# Shaping a minibinder interface with a Shewanella ATP-binding protein

A leucine flanked by glycines in a loop is the most distinctive residue of this site on an ATP-binding protein from Shewanella. Beside the loop, helices present a mixture of hydrophobic and charged side chains.

Target sequence: MSNIKTFSSCTSDLKNIREFVEHACHDFPFSDAKVNEIVLAVDEACANVIRHGYHMSSKGCLEIEISSNDQHALFVIKDVCSQITDKQLIPKENDLCKPGGLGLCLIHYVAETVRLIPHKGEGNWLELTVKFE

Starting 90-residue minibinder: SEILERLNVLAPELEEVISKLQQPEELNEEEMQELIKRFLKIKIQAKAMLWKIEDLLEDVDDEDDKVTLEEEKEAAEKIIKSIKEVDELQ

Here is the predicted structure of the unmutated complex.
Amino acid sequence: MSNIKTFSSCTSDLKNIREFVEHACHDFPFSDAKVNEIVLAVDEACANVIRHGYHMSSKGCLEIEISSNDQHALFVIKDVCSQITDKQLIPKENDLCKPGGLGLCLIHYVAETVRLIPHKGEGNWLELTVKFE
Amino acid sequence: SEILERLNVLAPELEEVISKLQQPEELNEEEMQELIKRFLKIKIQAKAMLWKIEDLLEDVDDEDDKVTLEEEKEAAEKIIKSIKEVDELQ
């Protein structure tokens, strides 16, 4: 069963996003330490969408879908902003893992995969997958 | 307090990691990646602690506990500020 919730694209809503993700993770076989890692990774991804996709504006919204398969928890962050590029949300791993570029490196450190899901319509669907322990 | 003790361990570890990252010419690729992993672990721990402190401050009634939590918040925010400076170098 998946959990879906919509949030404003405002940084004040990041706390509500963190609580939603943390609460949903209680249904998965993760240690408290792994849950902290996941919460931070989703927080970073959402903050990036807010900063780059809406130019620090609170005029959009984010939808977060949390689901699972046999081996992974899946976190899909869906926005409705104008098109953003992989460079803004999913930089190459080498670009993340050096001084001055570490902001998104954490997302790739925590998630097994990070990808943009193709879909019809506007906005970007960012998927993070996290392997069960 | 346990929170302050953990922050006091993280702060000097972060300083060591930052100091080594400021001398990249003295690092091979393996050493660089190890330092980055250490940095990320420190970042995760510091942010998780700051968020916990903020949650506790929302419900605190005792004045002595509030003073302690505010001191812990300041210590955590100093660590987070140093992390942000490293994240935005270049």

All structures are predicted, and every effect comes from comparing modelled interfaces rather than from measurement.

The binder's second helix supplies most of the starting interface. Its Met32, Ile36 and Phe39 meet the target loop containing that leucine, Leu102. Its middle covers target Leu40, Leu106 and Tyr109 and forms salt bridges with target Glu44, while its far end reaches target Lys15 and Arg18. Each mutant is made from, and compared with, the best design so far, called the incumbent. All mutations are in the binder.

## The helical face and its borders

Ile44→Val ranks far higher than the starting design and becomes the incumbent. In the middle of helix 2, valine retains isoleucine's contacts with target Glu37, Leu40 and Leu106, and trades Tyr109 for Asn36. Binder Ile36 also leaves target Cys97, and binder Lys47 loses its salt bridge to target Glu44. A branched side chain one carbon smaller may let the helices fit together more comfortably.

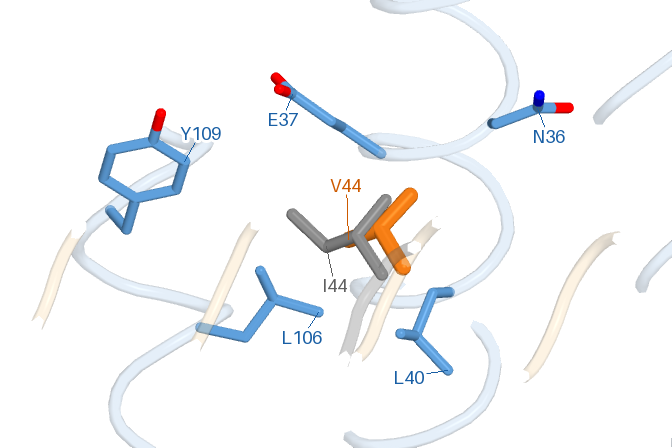
Ile44→Val is shown with the old side chain gray, the new one orange, and target Asn36, Glu37, Leu40, Leu106 and Tyr109 blue. Only one of the repeated predictions is pictured each time, with dashes for its possible hydrogen bonds; the description keeps to bonds found in a majority of the models.

Asp87→Phe is strongly disfavored by the calculation. The aspartate, on helix 3, rests against target Gly103, where a bulky ring may be hard to accommodate. The mutant cannot be placed reliably, so its contacts are unknown.

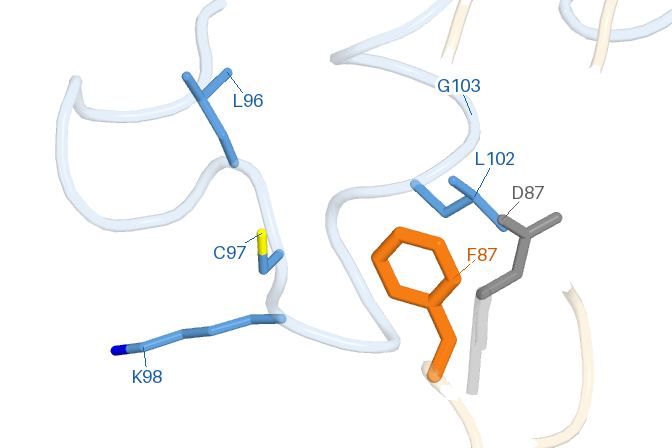
Asp87→Phe is shown with target Leu96, Cys97, Lys98, Leu102 and Gly103.

With Lys20→Arg + Trp51→Phe, the modelled interface deteriorates sharply. Binder position 20, on helix 1, makes no lasting contact in either form. On helix 2, tryptophan spans target Arg18, Leu40 and Asp43, whereas phenylalanine reaches only Arg18. Binder Lys47 regains its bridge to target Glu44, and binder Met32 leaves target Pro99. Reduced packing may contribute, but this pair does not separate the mutations.

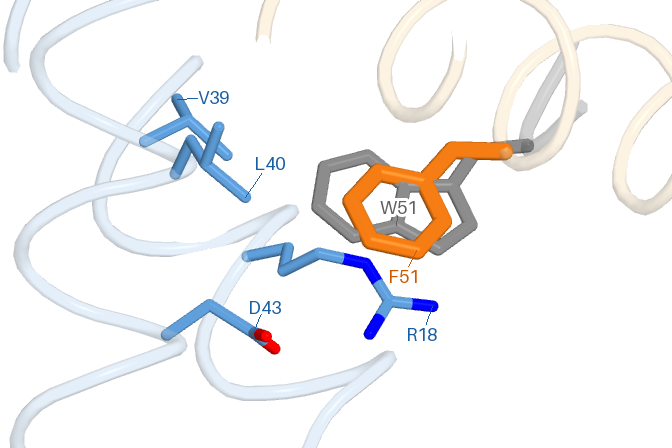
Trp51→Phe is shown with target Arg18, Val39, Leu40 and Asp43.

## The side facing target Tyr109 and Cys97

Lys37→Asn ranks lower than the incumbent. Both side chains lie against target Tyr109, but farther along helix 2, Val44 loses target Leu106. The shorter residue may change how the helix sits.

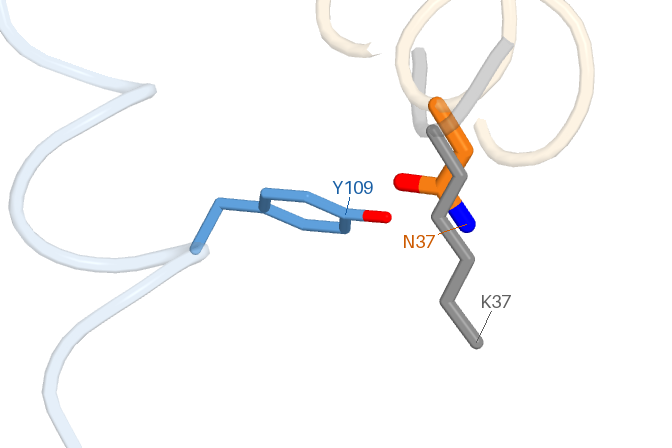
Lys37→Asn appears beside target Tyr109.

The modelled interaction gets much weaker with Gln33→Asn. The glutamine, early in helix 2, only grazes target Cys97, and asparagine holds no contact. That difference hardly explains so large an effect, although binder Val44 again separates from target Leu106.

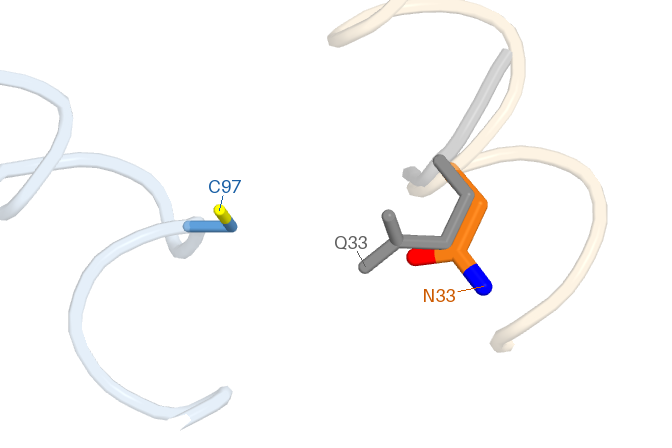
Gln33→Asn appears beside target Cys97.

Ile36→Phe + Glu58→Asp ranks far lower. At one end of helix 2, phenylalanine adds target Cys97, Lys98 and Cys105 to the existing Leu102 contact. At the other, aspartate preserves the salt bridge to target Lys15. However, binder Met32 loses target Pro99 and binder Val44 loses target Leu106, suggesting that the local gains come at the expense of packing elsewhere.

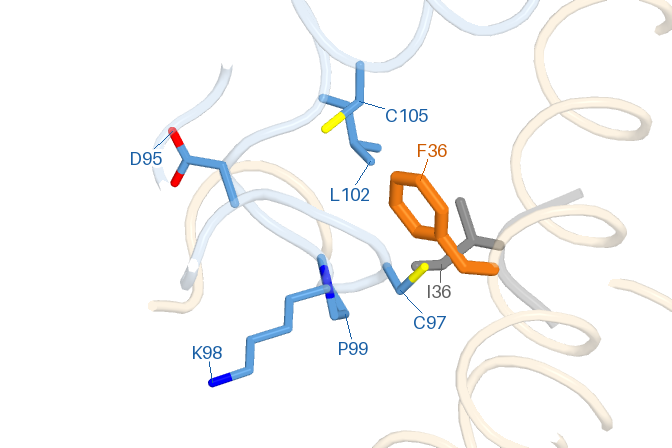
Ile36→Phe is drawn with target residues including Cys97, Lys98, Leu102 and Cys105.

## The Arg18 and Asn36 patch and the binder's C-terminal end

On its own, Trp51→Phe is strongly disfavored by the calculation. The smaller ring keeps target Arg18 and Leu40 but gives up Asp43. Binder Leu40 loses target Leu106, and target Glu44 switches its salt bridge from binder Lys43 to Lys47. In this background, the mutation is costly even without Lys20→Arg.

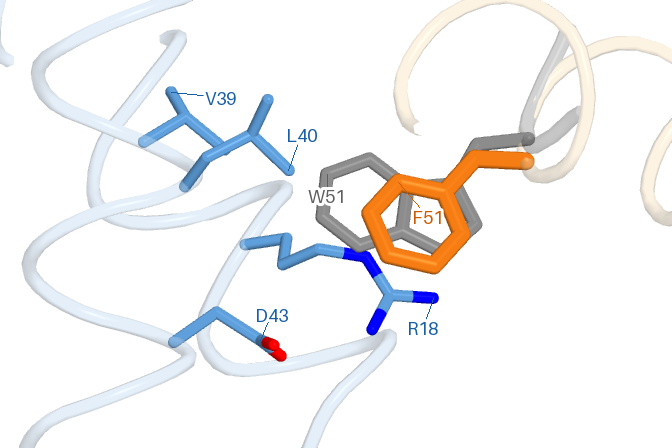
Trp51→Phe is drawn among target Arg18, Val39, Leu40 and Asp43.

Leu89→Asn makes the modelled interaction much weaker. The leucine, in the binder's tail, brushes target Gly100 and Gly101, while the polar asparagine finds no stable partner. The binder shifts, and its Val44 loses target Leu106.

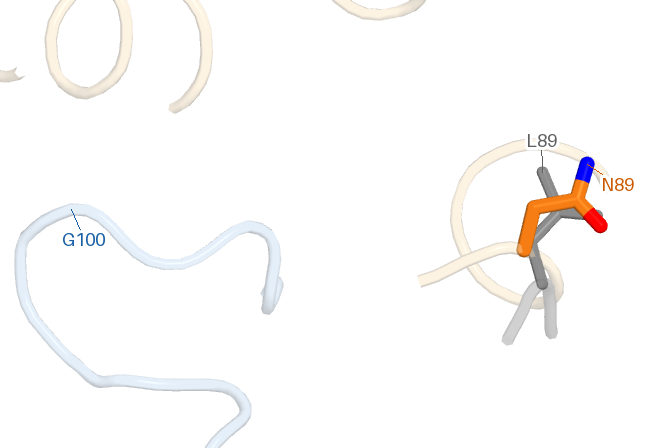
Leu89→Asn is shown near target Gly100.

Leu89→Phe also ranks far lower. The light glycine contacts disappear and the binder moves again: its Lys43 gains target Leu106, its Val44 loses that residue, and its Met32 leaves target Pro99. Since polar and aromatic replacements both fare poorly, leucine's shape may matter more than hydrophobicity alone.

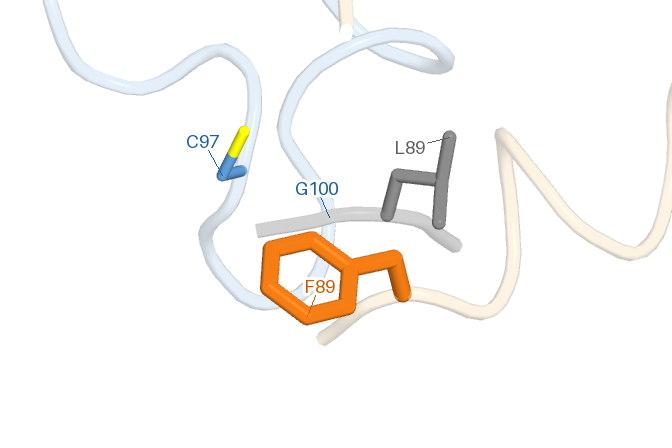
Leu89→Phe is shown near target Cys97 and Gly100.

The calculation disfavors Ala48→Phe. On helix 2, the ring keeps alanine's contact with target Asn36 and adds Val39. Crowding is possible, but the contacts do not explain the decline.

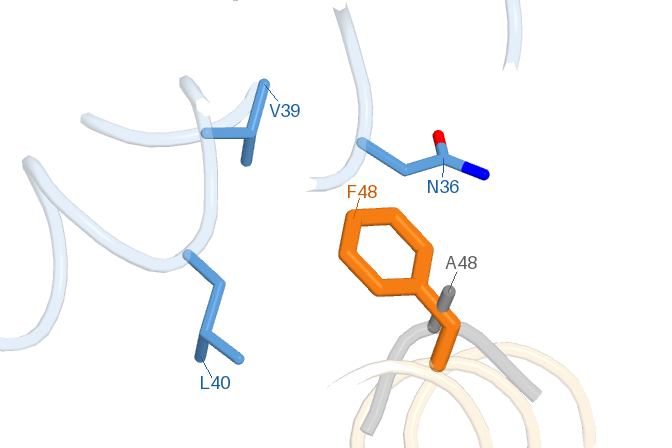
Ala48→Phe appears with target Asn36, Val39 and Leu40.

With Glu58→Asp + Asp87→Phe, the modelled interface deteriorates greatly. Binder Asp58 still pairs with target Lys15, and position 87 exchanges target Gly103 for Leu96 and Leu102. Binder Ile36 also reaches target Leu96, but Met32 and Val44 lose target Pro99 and Leu106, respectively. The added hydrophobic contacts apparently do not compensate.

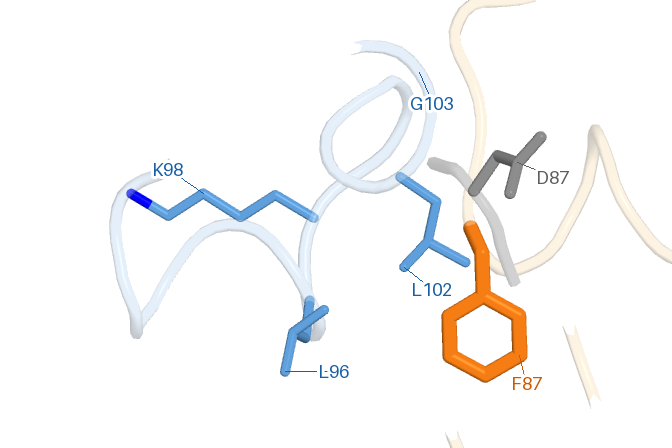
Asp87→Phe appears with target Leu96, Lys98, Leu102 and Gly103.

Gln90→Asp ranks lower. The binder's terminal residue skims target Gly100 in both forms, and aspartate also approaches target Arg51 and His52. These marginal contacts include no salt bridge and offer no clear reason for the result.

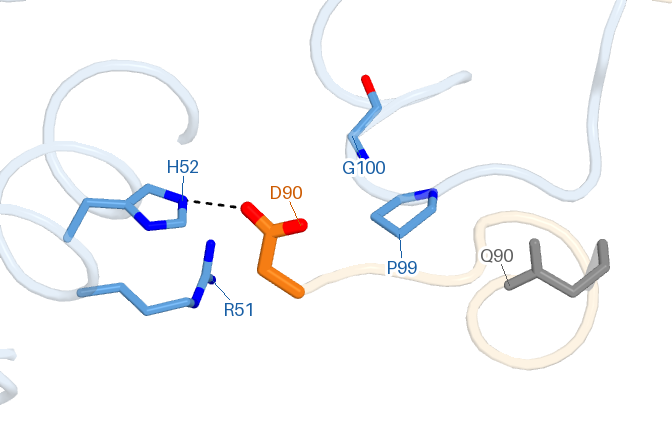
Gln90→Asp is shown with target Arg51, His52, Pro99 and Gly100, with the old binder superimposed on the new pose.

## Around target Leu40 and Glu44

Lys47→Asn + Trp51→Phe ranks higher and becomes the incumbent, carrying Val44 with it. On helix 2, Asn47 lies against target Leu40 as lysine does, and Phe51 keeps target Arg18 and Leu40 without Asp43. Binder Val44 loses target Leu40, so added contacts do not account for the gain.

Because Trp51→Phe alone ranks far lower, Asn47 makes the difference when Phe51 is present, although it is untested beside tryptophan. Both earlier Phe51 mutants restore the bridge from binder Lys47 to target Glu44. A neutral asparagine cannot form that bridge and may leave binder Lys43 better placed to pair with the glutamate.

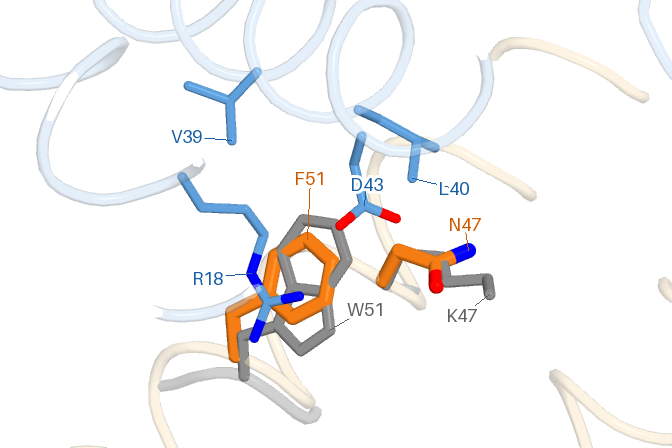
Lys47→Asn + Trp51→Phe is shown with target Arg18, Val39, Leu40 and Asp43.

Applied to this incumbent, Asp87→Phe is again strongly disfavored by the calculation. The aspartate touches target Gly103 and lies near the like-charged target Glu44, so removing its charge might seem helpful. Phenylalanine, however, yields no dependable model of the complex from which to read contacts.

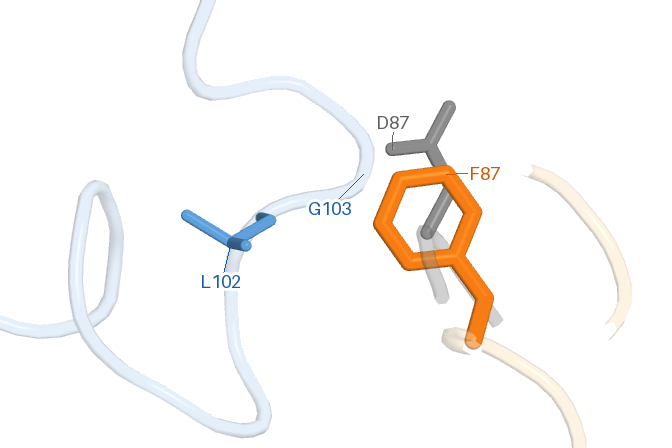
Asp87→Phe is shown with target Leu102 and Gly103, with the mutant overlaid on the earlier design's pose.

## From target Lys15 to the glycine-rich loop

The modelled interaction gets much weaker with Lys52→Arg + Asp55→Ser. Neither residue at binder position 52 engages the target consistently. A turn along helix 2, serine removes both a salt bridge to target Lys15 and a possible repulsion from target Glu19.

The binder shifts, pairing its Glu54 with target Arg18 and its Ile36 with target Leu96. Meanwhile, its Met32, Val44 and Asp87 lose target Pro99, Leu106 and Gly103, respectively. Binder Asp55 may help hold the helix in register, though its effect is not isolated.

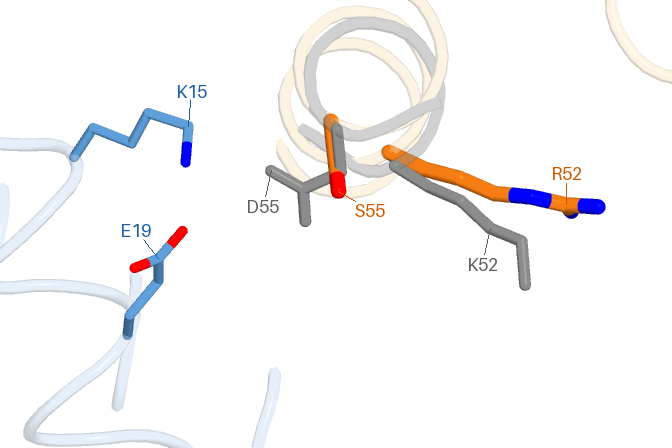
Lys52→Arg + Asp55→Ser is drawn with target Lys15 and Glu19.

Ala48→Phe ranks lower in this background too. The ring again adds target Val39 to Asn36, binder Val44 regains target Leu40, and binder Asp55 moves away from target Glu19. These seemingly helpful changes leave the decline unexplained, but the repeated result suggests that a small residue suits the position.

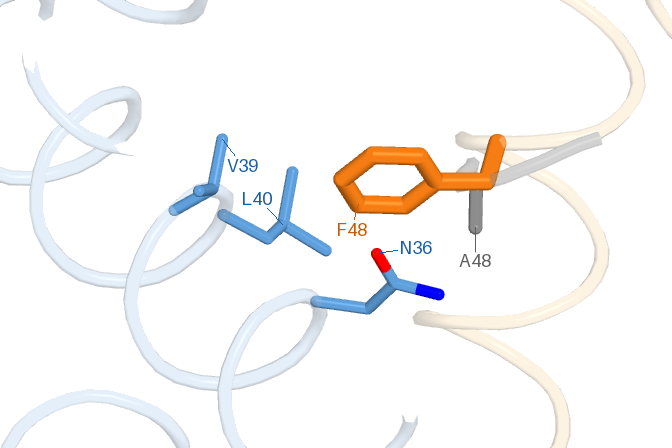
Ala48→Phe is drawn beside target Asn36, Val39 and Leu40.

Glu58→Asp + Asp87→Phe ranks far lower than this incumbent as well. It shortens an acid paired with target Lys15 and replaces the one near target Gly103 and Glu44. The mutant's placement is too uncertain to interpret, though the outcome matches that of Asp87→Phe alone.

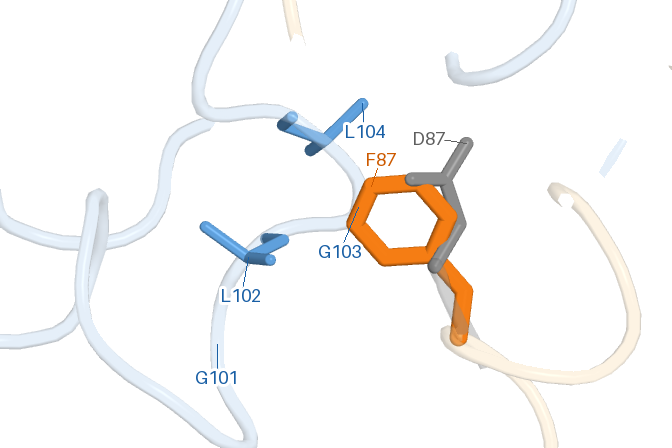
Asp87→Phe appears with target Gly101, Leu102, Gly103 and Leu104, with the mutant overlaid on the earlier design's pose.

With Val9→Glu + Ile36→Phe, the modelled interface deteriorates sharply. Binder position 9, on helix 1, has no regular target partner before or after. Phenylalanine adds target Leu96 and Cys105 to Leu102, while binder Met32, Val44 and Phe51 lose target Pro99, Leu106 and Leu40, respectively. The ring may disturb the seating of helix 2, but it is never tested alone.

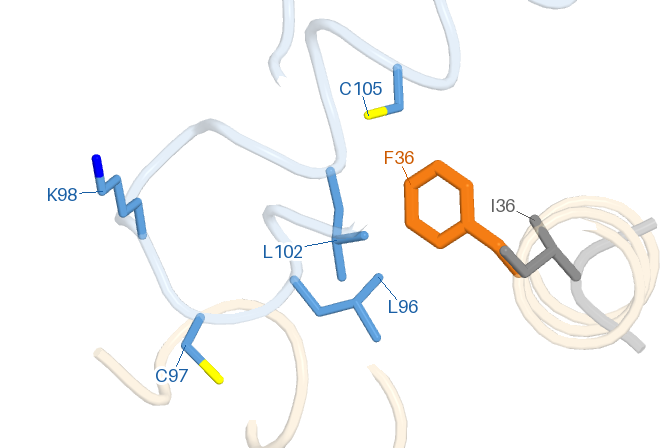
Ile36→Phe appears with target Leu96, Cys97, Lys98, Leu102 and Cys105.

## The interface as a whole

The best design carries Ile44→Val + Lys47→Asn + Trp51→Phe. It ranks far higher than the start, and its interface is predicted with confidence.

Final sequence: SEILERLNVLAPELEEVISKLQQPEELNEEEMQELIKRFLKIKVQANAMLFKIEDLLEDVDDEDDKVTLEEEKEAAEKIIKSIKEVDELQ

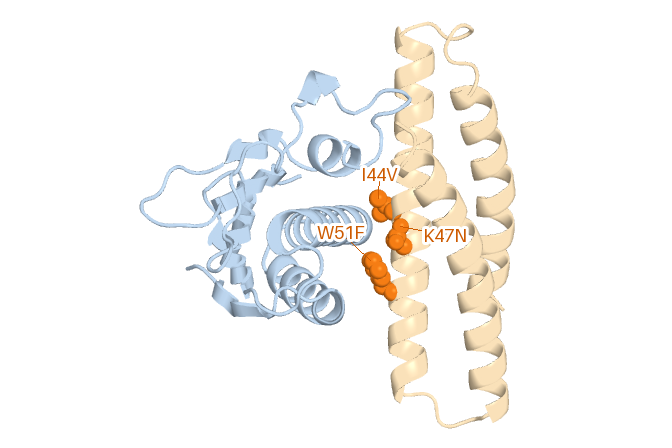
The final complex is shown with the target pale blue, the binder pale orange, and the side chains that differ from the start as orange spheres.

The predictions favor a binder helix with a closely fitted hydrophobic face. Binder Met32 meets target Pro99, binder Ile36 and Phe39 meet target Leu102, and binder Leu40 covers target Leu106 and Tyr109. Compact side chains are preferred in the middle, with binder Val44 and Ala48 against target Asn36. Every mutant that loses the contact between binder Val44 and target Leu106 ranks lower. Binder position 51 supplies an aromatic ring over target Arg18 and Leu40, with phenylalanine favored only alongside the neutral Asn47.

Charged residues complete the modelled interface. Binder Lys43 pairs with target Glu44 and hydrogen-bonds to the backbone of target Gly103, while binder Asp55 and Glu58 pair with target Lys15.

The predictions also favor keeping binder Gln33, Lys37, Asp87, Leu89 and Gln90, despite their limited contacts. They argue against phenylalanine at binder positions 48, 87 and 89 and, less conclusively, at 36. On this target, preserving the fit of the whole helix appears to matter more than adding local contacts.